# Fitting a nanobody to a mixed-charge surface of a putative aldolase

A charged side chain gives up favorable contacts with water when it enters an interface, and its new neighbors have to repay that cost. The site considered here, on a putative 4-hydroxy-4-methyl-2-oxoglutarate aldolase, posed this problem repeatedly, because its strands and loops mixed arginines and acidic residues with small nonpolar patches. Nothing was tested at the bench: all structures and binding effects came from computation.

Target: MSDALDPSVLDALKKYDAPTLSNAIELFDVRPRDEGYMSHDIRCQFPDLGVMVGYAATATMRARGASEGYSPDALAAHVQAVPGPRIVVVQDLDERPAHGALWGEVMATTFTALGCLGTVTDGSVRDLDEAHAIGFRFFAPAVTVSHGYARVEGVGEPVRVGGITVRPGDLLHADKHGVLLIPHEIAAELPAAADRIIAAEQELIGWIRSPEFDPEQLPERRATMKAAFTQASERSR

Starting nanobody: QVQLQESGGGLVQPGGSLRLSCAASGTIDDIDLLGWYRQAPGKERELVASIDKRRGAYYAESVEGRFTISRDNVKNTLYLQMNSLKPEDTAMYYCRDFDSNSWGQGTQVTVSS

The two are predicted to dock like this:
Amino acid sequence: MSDALDPSVLDALKKYDAPTLSNAIELFDVRPRDEGYMSHDIRCQFPDLGVMVGYAATATMRARGASEGYSPDALAAHVQAVPGPRIVVVQDLDERPAHGALWGEVMATTFTALGCLGTVTDGSVRDLDEAHAIGFRFFAPAVTVSHGYARVEGVGEPVRVGGITVRPGDLLHADKHGVLLIPHEIAAELPAAADRIIAAEQELIGWIRSPEFDPEQLPERRATMKAAFTQASERSR
Amino acid sequence: QVQLQESGGGLVQPGGSLRLSCAASGTIDDIDLLGWYRQAPGKERELVASIDKRRGAYYAESVEGRFTISRDNVKNTLYLQMNSLKPEDTAMYYCRDFDSNSWGQGTQVTVSS
Repeated sequence: MSDALDPSVLDALKKYDAPTLSNAIELFDVRPRDEGYMSHDIRCQFPDLGVMVGYAATATMRARGASEGYSPDALAAHVQAVPGPRIVVVQDLDERPAHGALWGEVMATTFTALGCLGTVTDGSVRDLDEAHAIGFRFFAPAVTVSHGYARVEGVGEPVRVGGITVRPGDLLHADKHGVLLIPHEIAAELPAAADRIIAAEQELIGWIRSPEFDPEQLPERRATMKAAFTQASERSR
Repeated sequence: QVQLQESGGGLVQPGGSLRLSCAASGTIDDIDLLGWYRQAPGKERELVASIDKRRGAYYAESVEGRFTISRDNVKNTLYLQMNSLKPEDTAMYYCRDFDSNSWGQGTQVTVSS
């Protein structure tokens, strides 16, 4: 499990939206550009709650098939062992996921008290108004009336949600666009890179909006902007 | 859905070694996360190790330093090299494709004098 970062790093990351951080990560060449973010169906249910940044606690669940032995206690114990602030990432193992909601008001209240900011799941959720009022974020493809036989099966193991692997302790950034995995190794450098990207983009946008805008100059102006991006990464060549 | 078949289990003395294999019916090159689990009698199934295409290996604390997971995308096979085996390692070992949640039938490892 990766070591916890200085809290000021997480505070700085919260100042940027997911697309900007995704662009910044690309400059470090640490992964393919089409990897490291969750698929579009892992949707932010509460866009107005803004950005969350936190360390992953991981679990699996099912909601189909009558089962003895429902135990959320192992998940609560695992969450407390993960550095805070926390995001609970839950893979739904049903053959057709999102049949029953693990997350409702009681679970959201409990895990908020355990220092969790929200959940990211390919399962379903319920009690939207109550969770929103708490400030507990839901990222999920579905809202479902019933929990069925919802139960936690595994905790503290790597999971697959939204087409990416999430390990316990992974750093996640999430907002209205979706969920982004932040590589620990470059996390502290991302704010400065993001600032340079924003500045270069605003310079291009300012020119586009000005009376001096000339479409024939776009290729040259775009190349200048992209050259400014390259200076943003101290770790790439 | 890929079919998985484990082999290489057996009876071994404490301190010995075994290498488990998990053969896939098709290519594993497109599978991002593969792993080994084990289940001892009367216990819950537990993760032993996993290997991610991009991020490499992840080990349970109880086996770190003793076990090595690897994958061979040419042979479409997942391996678990188990060294310094202990009686506590006695279990049925299963391989898993995390992407599709597919499991093999398992291979027995018994560590006994």

Residues are numbered sequentially along each chain, not by an antibody convention. In the starting model, the binder's CDR1 and CDR3 met target R160, while CDR2 lay along target T165 to D170 and reached E35. Framework residues Y37 and L47 rested against target E157. Each round mutated the current lead, initially the starting nanobody, and was judged against it.

## Round 1: D52→G + F98→N

Binder D52, in CDR2, donated or accepted a hydrogen bond with target T165. F98, in CDR3, only grazed target Q91, P158 and R160.

Scoring this pair suggested much poorer binding, and the lead was retained. The variant could not be placed reliably on the target. Glycine removed a hydrogen-bonding side chain and asparagine replaced an aromatic ring, so either could have been responsible.

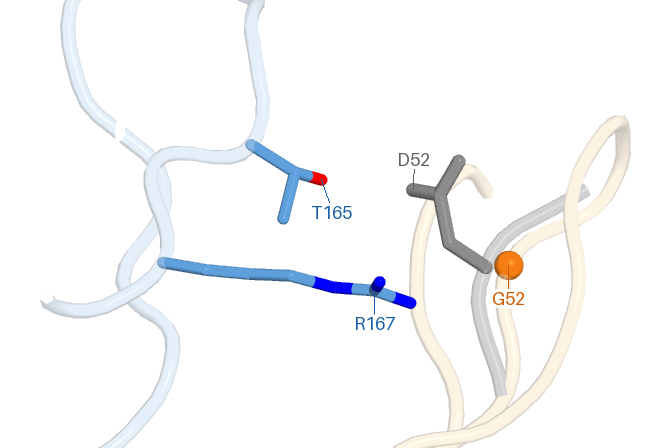
D52→G near target T165 and R167, overlaid on the earlier pose, with the old side chain gray, the new one orange and target residues blue. The close-ups each come from a single predicted structure, whose polar contacts are dashed; the text follows the consensus of the predictions, so the two can differ.

## Round 2: L33→N + Y58→N

Binder L33, in CDR1, lay against target R160 and T165. Y58, in CDR2, covered target P158, R167 and P168.

With both asparagines installed, the nanobody was predicted to be a far inferior binder and was set aside. No trustworthy complex emerged. Proline rings and the hydrocarbon stems of arginines offer nonpolar surface, which a small amide would probably cover poorly, though the two losses could not be separated.

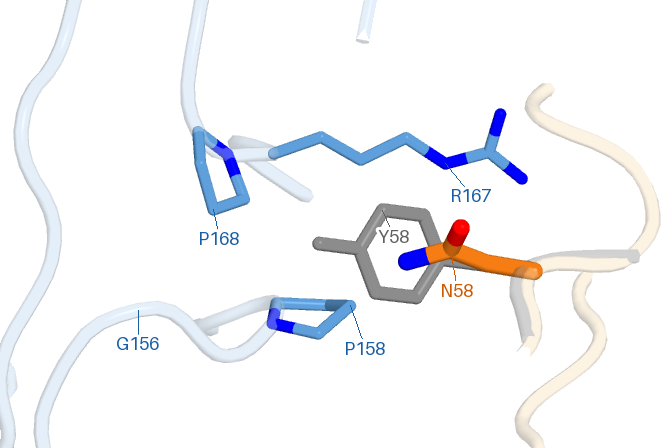
Y58→N overlaid on the earlier pose, with target G156, P158, R167 and P168.

## Round 3: S50→E + D99→E

Binder S50, in CDR2, made only glancing contact with target P158. D99, in CDR3, formed a salt bridge with target R160.

In terms of predicted binding, this was a long step backward, and the lead stood. The variant's position on the target was uncertain. Glutamate at 50 may have forced a charge against the proline, or the extra methylene at 99 may have misaligned the salt bridge.

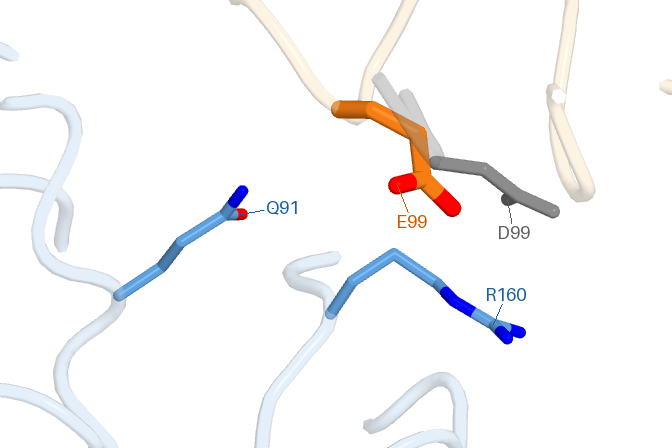
D99→E with target Q91 and R160.

## Round 4: A57→P + N101→D

Binder A57, in CDR2, brushed target R167, and N101, in CDR3, lightly touched target R62 and L93.

The pair yielded a binder expected to grip the target more firmly, and it became the current lead. D101 formed a salt bridge with target R62, while the backbone of P57 hydrogen-bonded to target R167. Aspartate added a complementary charge with almost no change in size, and proline may have stiffened the loop. Either or both could have supplied the gain.

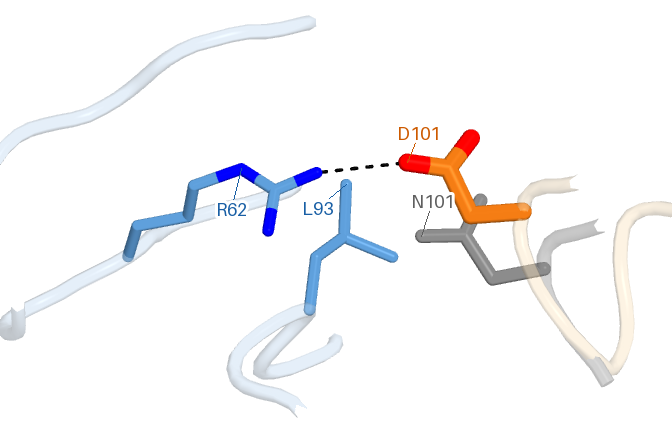
N101→D with target R62 and L93.

## Round 5: R55→D

Binder R55, in CDR2, formed a salt bridge with target D170 and a hydrogen bond to the backbone of target T165. It also leaned on target L181 and R167, despite sharing the latter's charge.

Engineered into the current lead, the mutation greatly loosened modelled binding and was discarded. D55 kept only a faint contact with target R167, and binder Y58 lost its hold on target P158, R167 and P168. Arginine's reach and its pairing with D170 apparently mattered more than the repulsion from R167, and helped seat the neighboring residues.

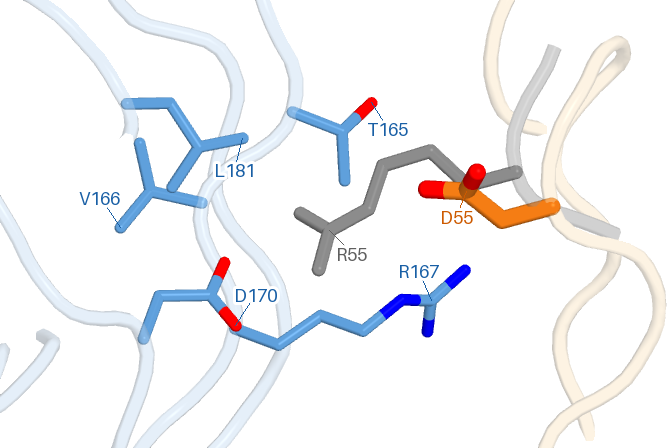
R55→D with target T165, V166, R167, D170 and L181.

## Round 6: P57→W + F98→Y

Binder P57 made its backbone hydrogen bond to target R167, and F98 sat at the fringe of target Q91, P158 and R160.

For this variant, predicted binding deteriorated sharply, leaving the lead unchanged. The model found no convincing arrangement of the two proteins. Tryptophan added bulk and removed proline's backbone restraint, while tyrosine added a hydroxyl. This round alone could not divide the blame.

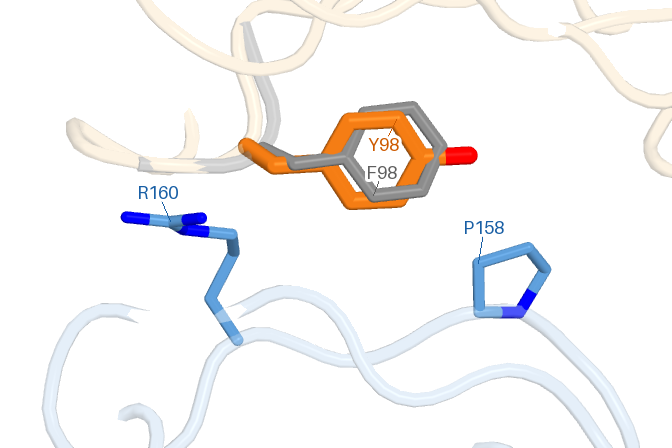
F98→Y overlaid on the earlier pose, with target P158 and R160.

## Round 7: G56→Y

Binder G56, in CDR2, used its backbone to hydrogen-bond to target R167.

Scoring the tyrosine variant suggested far weaker binding, so glycine stayed. No dependable binding geometry was found. Glycine allows close approach and backbone angles that other residues disfavor, and the loop probably needed one or both of these properties beside R167.

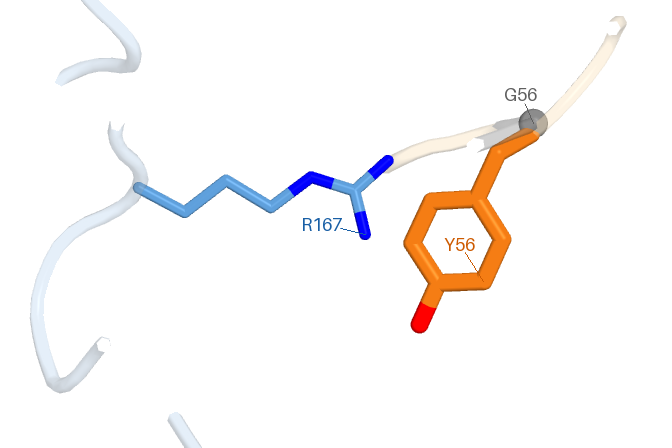
G56→Y overlaid on the earlier pose, with target R167.

## Round 8: D52→S + G56→R

Both positions supplied hydrogen bonds from CDR2, D52 to target T165 and G56 to target R167.

With these mutations installed, the design was computed to be a much inferior binder and was dropped. Its placement was again unresolved. As in round 7, a large side chain at 56 could have been enough, here with a positive charge beside target R167. Serine's separate effect remained unknown.

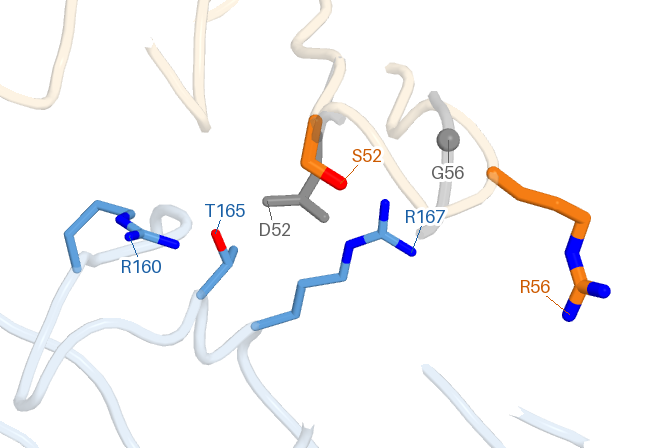
D52→S + G56→R overlaid on the earlier pose, with target R160, T165 and R167.

## Round 9: F98→Y

This time F98, with its light contacts to target Q91, P158 and R160, was mutated alone.

In terms of expected binding, tyrosine was a step backward, and phenylalanine was kept. Y98 skimmed only target P158. Its hydroxyl may have lacked room or a polar partner, although such sparse contacts explained little. The loss was smaller than in round 6, suggesting that P57→W had done additional harm there.

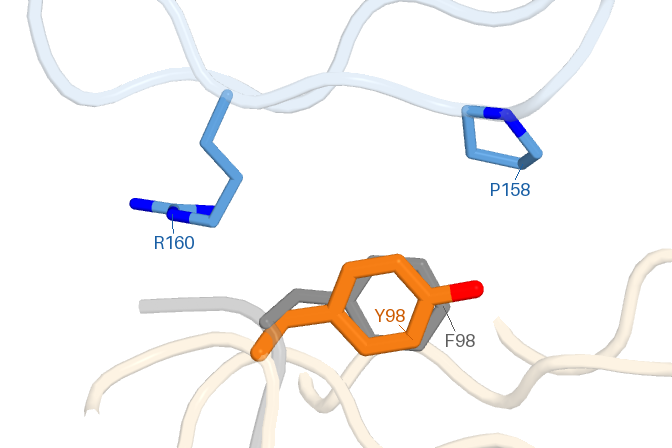
F98→Y with target P158 and R160.

## Round 10: L33→W + R54→Y

Binder L33 nestled against target R160 and T165. R54, in CDR2, lay alongside target E35 and formed a salt bridge with it.

The pair yielded a binder predicted to grip less firmly, and it was not adopted. W33 extended its contacts to target P158 and V159, Y54 touched target P32 and E35 without the salt bridge, and binder D52 paired with target R167. However, D52 lost its hydrogen bond to target T165, and binder D32 and Y37 no longer rested against target R160 and E157, respectively. The larger rings seemed to have gained surface by disturbing the existing fit.

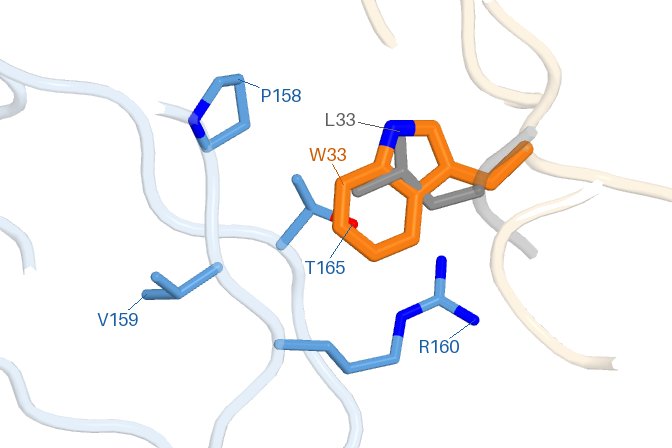
L33→W with target P158, V159, R160 and T165.

## Round 11: D30→S + D32→N

Both residues belonged to CDR1. D30 had no persistent contact with the target, whereas D32 lay against target R160 and formed a salt bridge with it.

Engineered into the current lead, these mutations tightened predicted binding, and both were carried forward. S30 stayed clear of the target, and N32 remained against R160 without the salt bridge. In CDR3, F98 settled onto target P158 and D99 fitted more closely against target R160. Thinning a cluster of acids may have let D99 engage that arginine better, but neither mutation was tested alone.

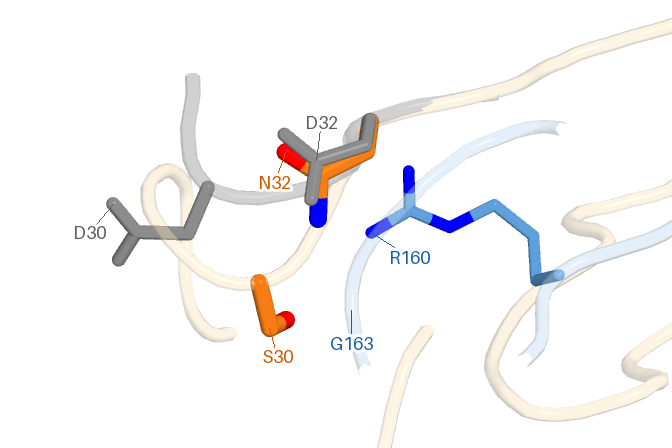
D32→N + D30→S with target R160 and G163.

## Round 12: R55→T + Y58→S

Binder R55 still engaged target T165, R167 and D170, and Y58 still spanned target P158, R167 and P168.

For this variant, binding probably deteriorated according to the model, so the lead was kept. T55 had no lasting target contact, S58 touched only R167, and binder G56 lost its backbone hydrogen bond. Binder L47 and D99 also lost close packing, and D101 approached the like-charged target E153. New salt bridges, from binder D52 to target R160 and binder R54 to target D34, evidently did not compensate. As in rounds 2 and 5, shortening these CDR2 side chains appeared to unseat the loop.

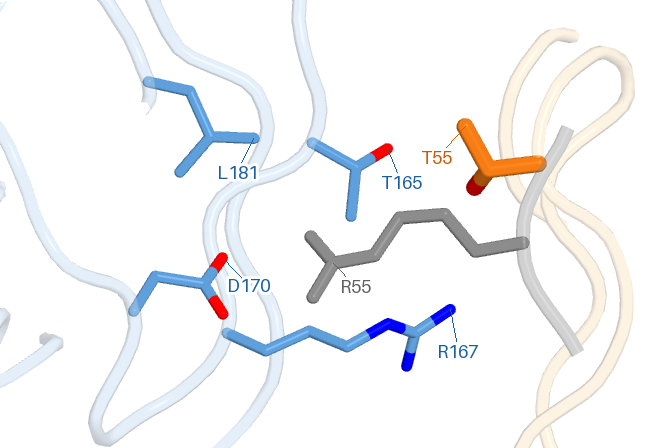
R55→T with target T165, R167, D170 and L181.

## Round 13: R54→T

Binder R54 retained its contact and salt bridge with target E35.

Scoring the threonine variant suggested better binding, and it became the current lead. T54 still touched E35, but the salt bridge was gone, and no new contact explained the gain. Perhaps the ion pair had never repaid the cost of desolvating and immobilizing arginine. Tyrosine had also removed this charge in round 10, but it was bulkier and had come with L33→W.

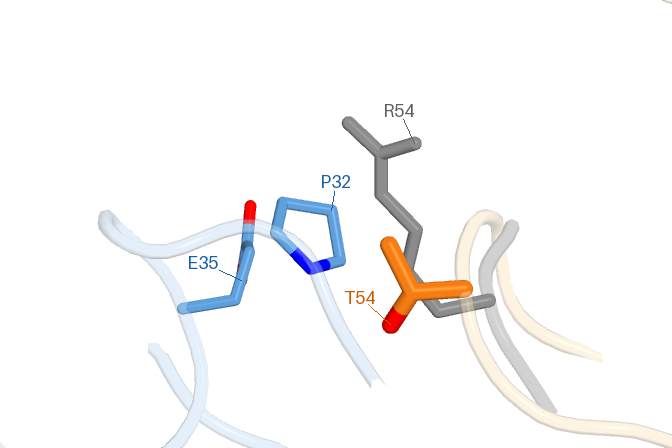
R54→T with target P32 and E35.

## Round 14: S50→K + D52→Q

Binder S50 sat just within reach of target P158, and D52 held its hydrogen bond to target T165.

With this pair installed, the nanobody was expected to be a far inferior binder, and the lead remained. No credible complex was obtained. Both side chains had grown longer, so crowding was plausible, as was the cost of burying lysine's charge.

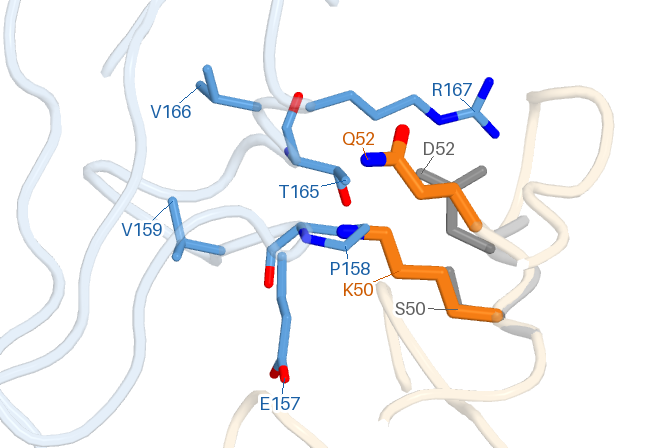
D52→Q + S50→K overlaid on the earlier pose, with target E157, P158, V159, T165, V166 and R167.

## The final design and what the site favored

The best design was the lead from round 13, carrying D30→S + D32→N + R54→T + A57→P + N101→D. It was predicted to bind far better than the starting nanobody, and its interface was modelled with confidence.

Final nanobody: QVQLQESGGGLVQPGGSLRLSCAASGTIDSINLLGWYRQAPGKERELVASIDKTRGPYYAESVEGRFTISRDNVKNTLYLQMNSLKPEDTAMYYCRDFDSDSWGQGTQVTVSS

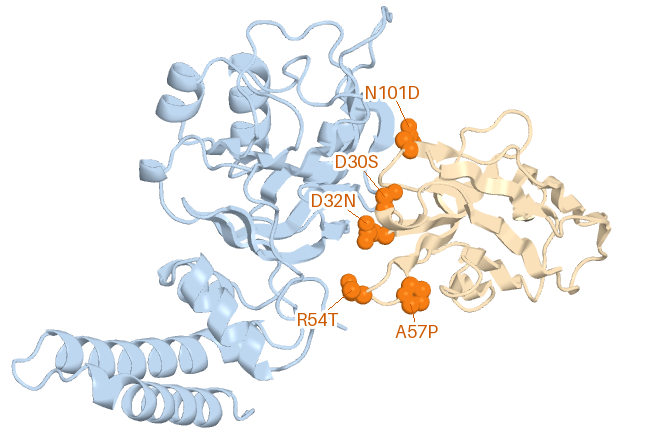
The whole final complex, with the target pale blue, the binder pale orange and side chains that differ from the start as orange spheres.

The predictions favored a CDR2 with arginine at 55 to reach target D170 and the T165 backbone, and glycine at 56 beside target R167. They also supported keeping D52 for target T165, Y58 over target P158 and P168, and a medium-sized nonpolar residue at 33, although these were only mutated in pairs. Framework Y37 and L47 met target E157 in the final model but were never varied.

In CDR3, the favored arrangement placed phenylalanine at 98 against target P158, with aspartates at 99 and 101 facing target R160 and R62. Proline at 57 and neutral polar residues at 30 and 32 belonged to successful pairs, while threonine at 54 was favored on its own.

The predictions argued against bulk at 56, an acid at 55 and a hydroxyl on the ring at 98, and less directly against long charged residues at 50 or tryptophan at 33 or 57. Salt bridges had to be judged individually: the design that lost R55's pairing fared much worse, whereas those that gave up the pairings at 32 and 54 were predicted to bind better.